A lone cysteine sits near the end of a helix in our target, a DUF3077 domain-containing protein from Gilliamella. It marks one edge of a largely helical site, which a 76-residue minibinder covers mainly with its second and third helices. Every structure and binding effect here is predicted by computer, and none is measured at the bench.

Here is the target: MYNPVNYLLSTSASKEELREVLSIANDGIGAIADTLRCADLTTVDDETMNQFGSALLILKGVIENAFIKMEESTNE

And here is the starting binder: SDLEDIVYDYLDEARESVERSNMSPEKKEQIRRKIDRLERRLDRIVDDDDDDDDERRRRKIIIVLIPVEAALILIQ

Each mutant is built on the best design so far, the incumbent, and compared with it.

## L74Y

We begin on helix 3, where the binder's L74 rests against target T35 and F52. With tyrosine there, the mutant ranks worse and is dropped. The model cannot place it with confidence, so we can only guess that the larger, more polar side chain fits poorly.

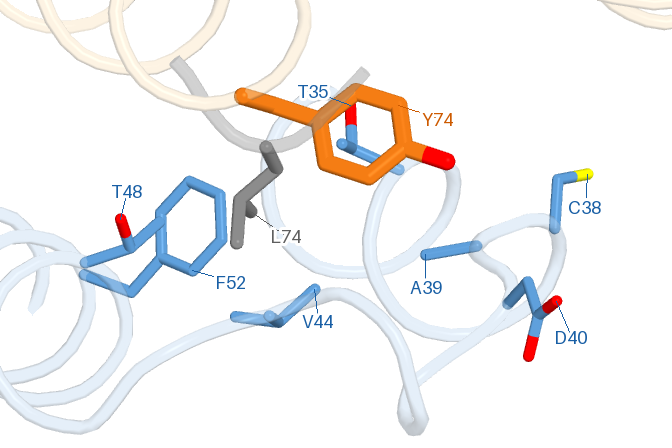
L74Y near target T35, T48 and F52, with the old side chain gray, the new one orange and target residues blue. The close-ups each come from a single predicted structure, whose polar contacts are dashed; the description keeps to bonds found in a majority of the models.

## I31S

On helix 2, I31 lies against target T35 and that cysteine, C38. The swap to serine is predicted to destabilize the complex, so the starting design stays. Again we have no reliable structure, but serine may be too short to cover this patch.

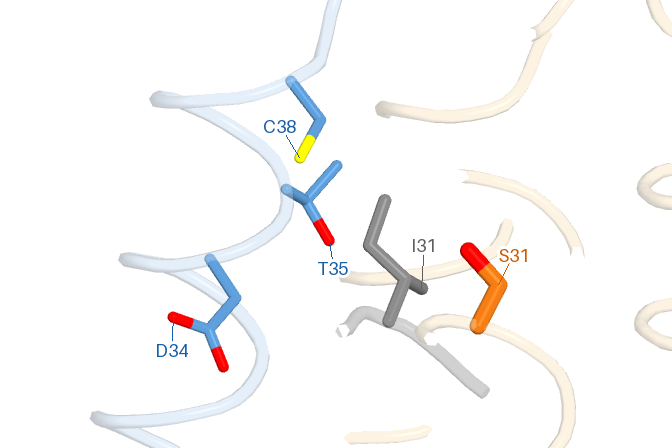
I31S beside target D34, T35 and C38.

## I63L

Midway along helix 3, I63 touches target L8, V21 and I24. Its isomer leucine ranks better, giving us a new incumbent. L63 keeps V21 and I24 but trades L8 for target V62. Other contacts shift too, with binder E55 gaining a hydrogen bond to target Y7. Since the size is unchanged, the likely benefit is shape: leucine branches farther from the backbone.

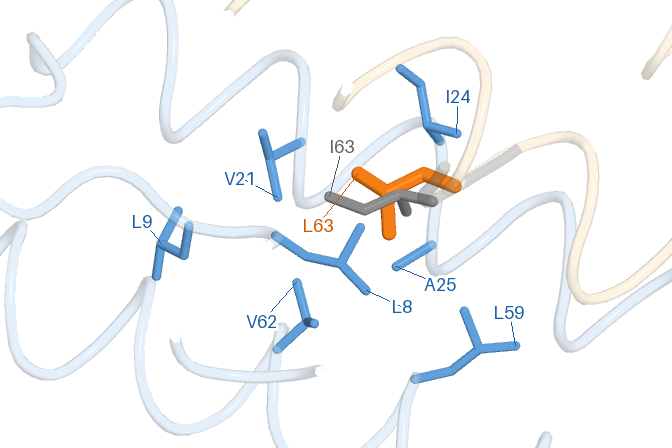
I63L among target L8, V21, I24 and V62.

## V64Q + A70V

Now we make two swaps on helix 3, where V64 grazes target I24 and A70 meets target I32. This mutant ranks far lower and is discarded. Its placement is uncertain, and we cannot tell whether the polar glutamine, the branched valine or the combination is responsible.

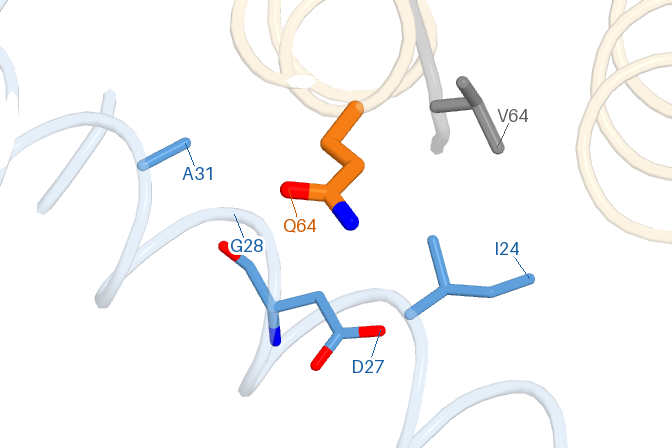
V64Q near target I24, D27, G28 and A31.

## R59V

R59, on helix 3, lies along target Y7, L8 and S10 and hydrogen-bonds to the backbone of Y7. Valine leaves the ranking about level, and we keep arginine. V59 touches target P4 and Y7, while binder R56 gains a hydrogen bond to the backbone of target S12, perhaps offsetting the lost one.

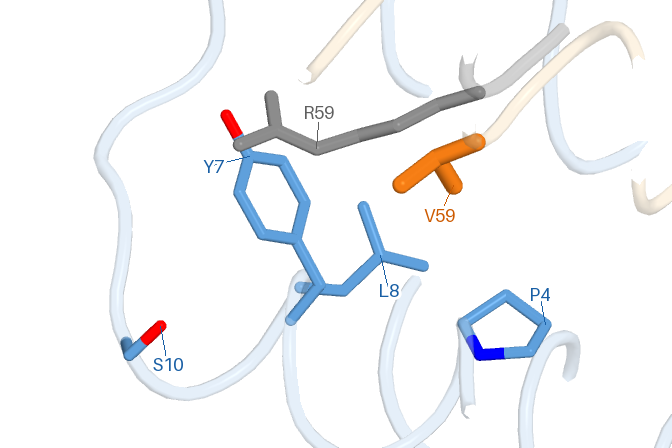
R59V with target P4, Y7, L8 and S10.

## A71I

Farther along helix 3, the small A71 contacts target T35. Isoleucine is superior by the score, and we carry it forward. It still meets T35, and binder I73 now reaches target F52. The added hydrophobic bulk probably fills spare room at this end of the interface.

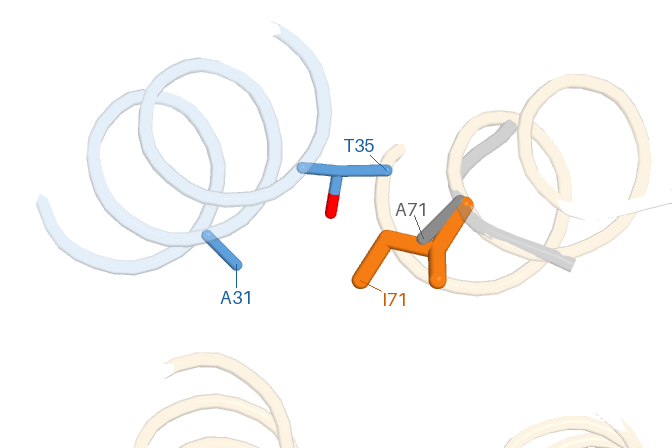
A71I next to target A31 and T35.

## M23L

In the loop before helix 2, M23 sits against target C38 and A39. By the model, the leucine mutant is less likely to bind, so methionine stays. L23 only brushes those two residues, which suggests that methionine's longer reach matters.

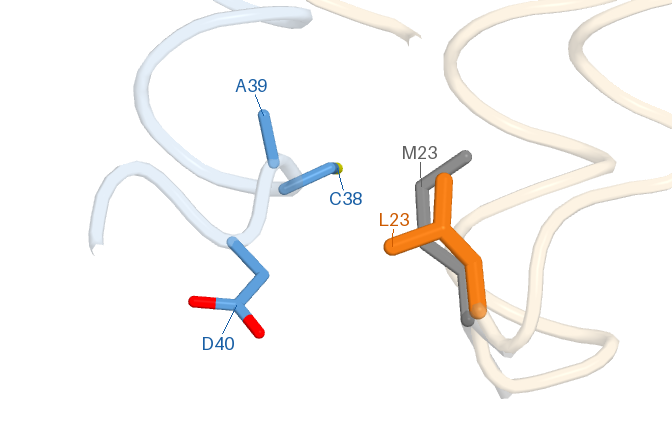
M23L beside target C38, A39 and D40.

## R58K

R58 on helix 3 makes only glancing contact with target Y7. Lysine ranks about the same, and the incumbent holds. The new side chain is just as marginal and keeps the positive charge, so the target presumably sees little difference.

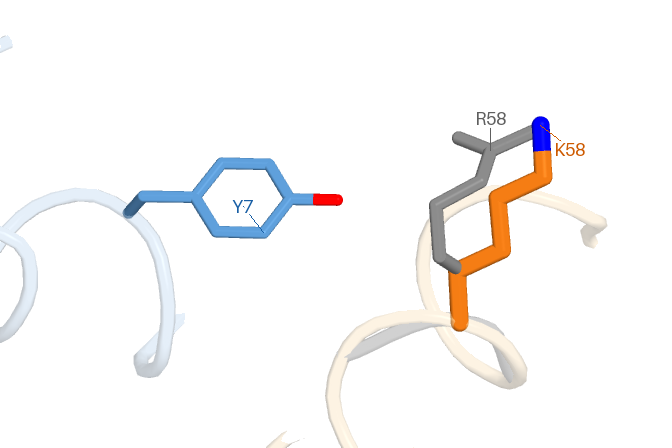
R58K near target Y7.

## A70P

We return to A70, on helix 3 against target I32, and put in proline. The mutant ranks far higher and becomes the incumbent. P70 contacts target Q51 and F52, and its binder neighbour I71 gains target I32 and F52, although binder Q30 loses its hydrogen bond to target D34. Proline usually disturbs a helix because its backbone nitrogen cannot donate a hydrogen bond. Here it may adjust the helix so that both residues settle around the phenylalanine.

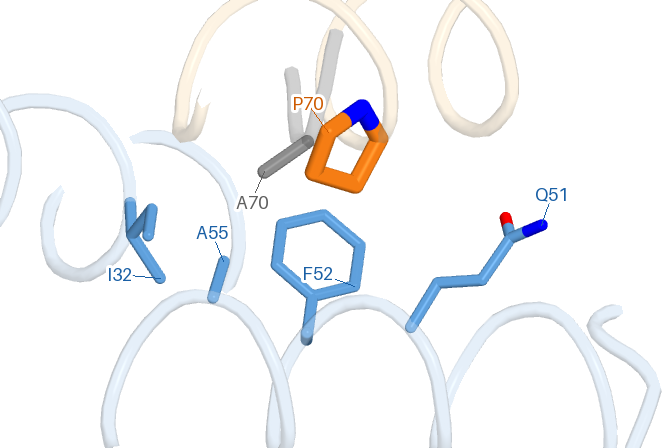
A70P among target I32, Q51, F52 and A55.

## R59V again

In this incumbent, R59 still holds the backbone of target Y7 and touches L8 and S10. Swapping in valine is roughly a tie, and it is not adopted. V59 again meets target P4 and Y7. Binder I62 loses target Y7 and L8, while binder K60 gains a salt bridge to target E17, so losses and gains plausibly cancel.

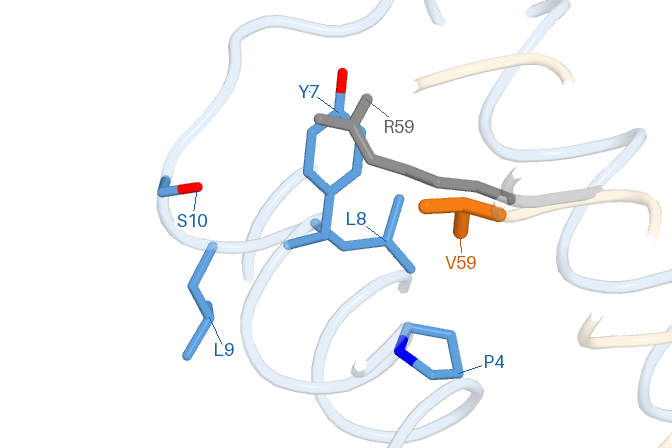
R59V with target P4, Y7, L8, L9 and S10.

## M23R

Back in the loop, M23 now leans only on target C38. Arginine here is far inferior by the score, and we set it aside. R23 hydrogen-bonds to the backbone of C38 in place of methionine's packing. That bond apparently cannot repay the cost of putting a charge where a nonpolar contact was.

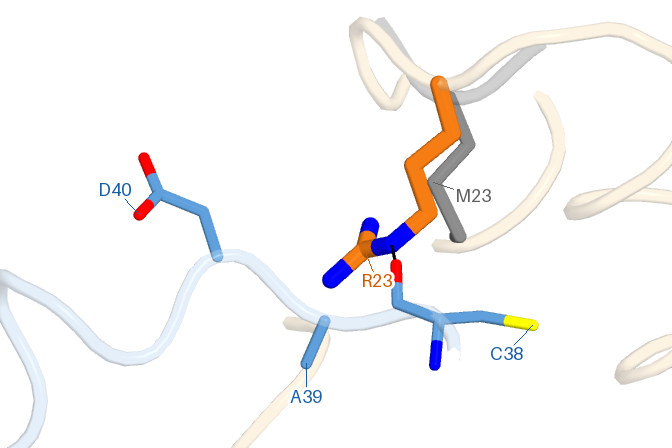
M23R beside target C38, A39 and D40.

## I71W

By now I71 on helix 3 is surrounded by target A31, I32, T35 and F52. Tryptophan is predicted to destabilize the complex greatly, so isoleucine remains. W71 keeps A31 and T35 and even hydrogen-bonds to the threonine, but loses I32 and F52. Its rings are probably too large for the space isoleucine fills.

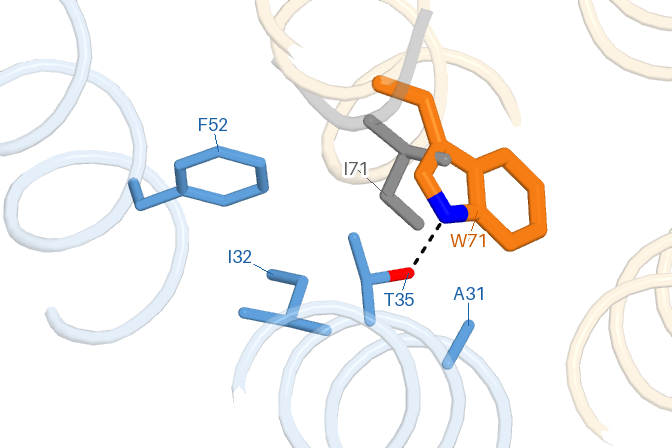
I71W among target A31, I32, T35 and F52.

## Q30I + I75L

Q30 on helix 2 touches target C38, while I75, at the end of helix 3, only skims target T35 and A39. Together these swaps are predicted to stabilize the complex, and both enter the incumbent. I30 covers target D34 as well as C38, L75 settles onto T35, and binder M23 regains target A39. Closer nonpolar packing is the likely reason, though we cannot divide the credit.

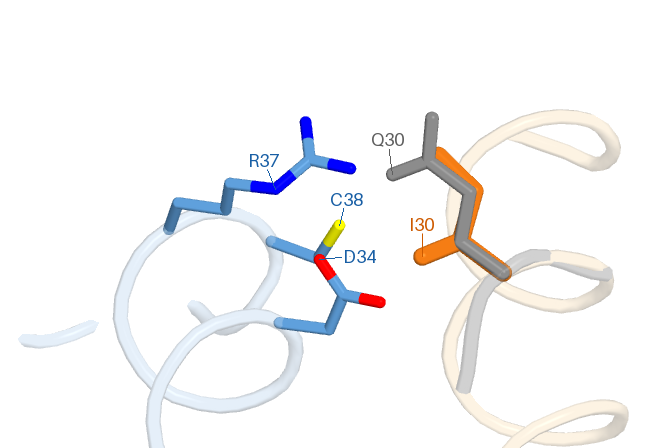
Q30I near target D34, R37 and C38.

## P67S

The other proline in helix 3, P67, lies over target G28 and I32. Serine ranks lower, and the proline is retained. S67 keeps only G28, and nearby contacts rearrange, with binder I66 losing target I58. The proline ring may supply both a nonpolar surface and a helix shape that positions its neighbours.

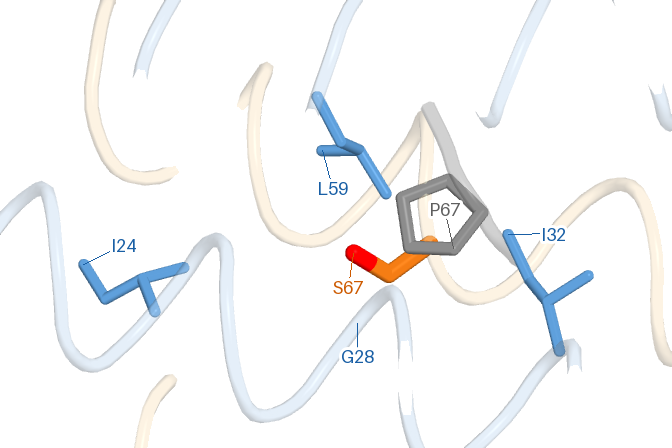
P67S with target I24, G28, I32 and L59.

## I30K

On helix 2, I30 rests on target D34 and C38. Lysine makes no clear difference to the ranking, so we stay with isoleucine. K30 still touches C38, though its charge comes close to the like charge of target R37. Its long hydrocarbon stem may stand in for isoleucine well enough.

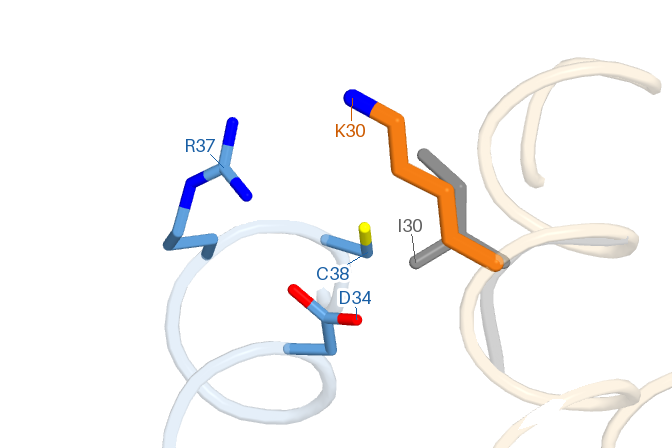
I30K near target D34, R37 and C38.

## I31E + K60L

I31 on helix 2 contacts target T35 and C38, while K60 on helix 3 touches target E17, E20 and I24 and forms a salt bridge with E20. The double mutant ranks about even with the incumbent, which stays. E31 preserves both contacts and adds hydrogen bonds to T35, whereas L60 keeps only I24. Glutamate may have the reach that serine lacks, but one swap could also be masking the other.

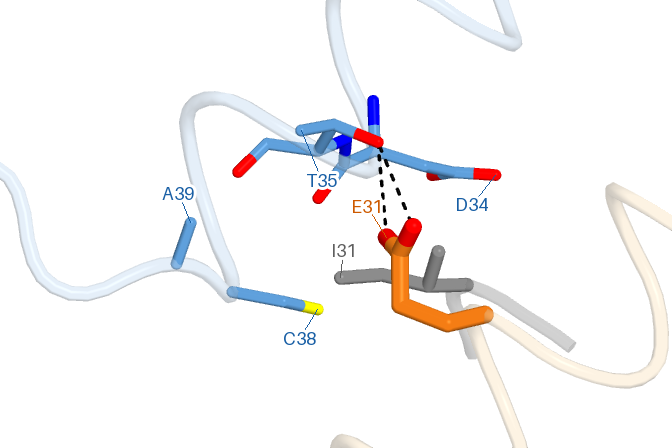
I31E beside target D34, T35, C38 and A39.

## What the target wants

The best design carries Q30I + I63L + A70P + A71I + I75L. It ranks far better than the start, and its interface is predicted with confidence.

Its sequence is: SDLEDIVYDYLDEARESVERSNMSPEKKEIIRRKIDRLERRLDRIVDDDDDDDDERRRRKIILVLIPVEPILILLQ

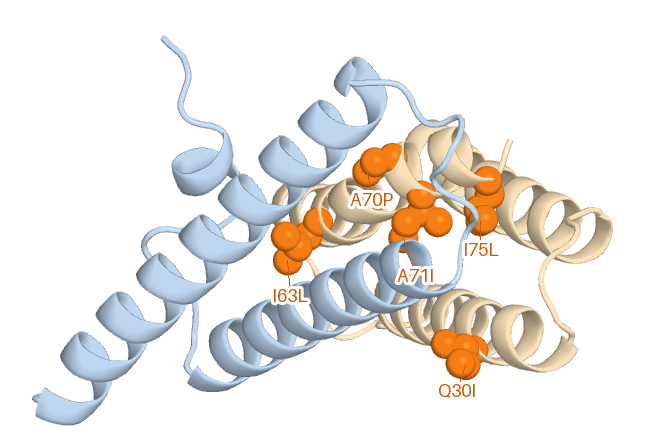
The final complex, with the target pale blue, the binder pale orange and side chains that differ from the start as orange spheres.

The predictions favor a closely fitted nonpolar face on the binder's helix 3. That means leucine at 63 against target V21, I24 and V62, proline at 67 over target G28, and proline at 70, isoleucine at 71 and leucine at 74 around target F52. Near target T35 and C38, they favor methionine at binder position 23 and a side chain longer than serine at 31, with isoleucine at 30 and leucine at 75 supported as a pair.

Around this core, binder K34, R37, R41, R56 and K60 form modelled salt bridges to the target's acidic residues, though none is tested alone. Binder positions 30, 58 and 59 tolerate some change. What the predictions disfavor is a large aromatic at 71 or 74, serine at 31 or 67, leucine or arginine at 23, and V64Q + A70V together. At both 23 and 71, they prefer snug nonpolar packing to a new hydrogen bond gained at its expense.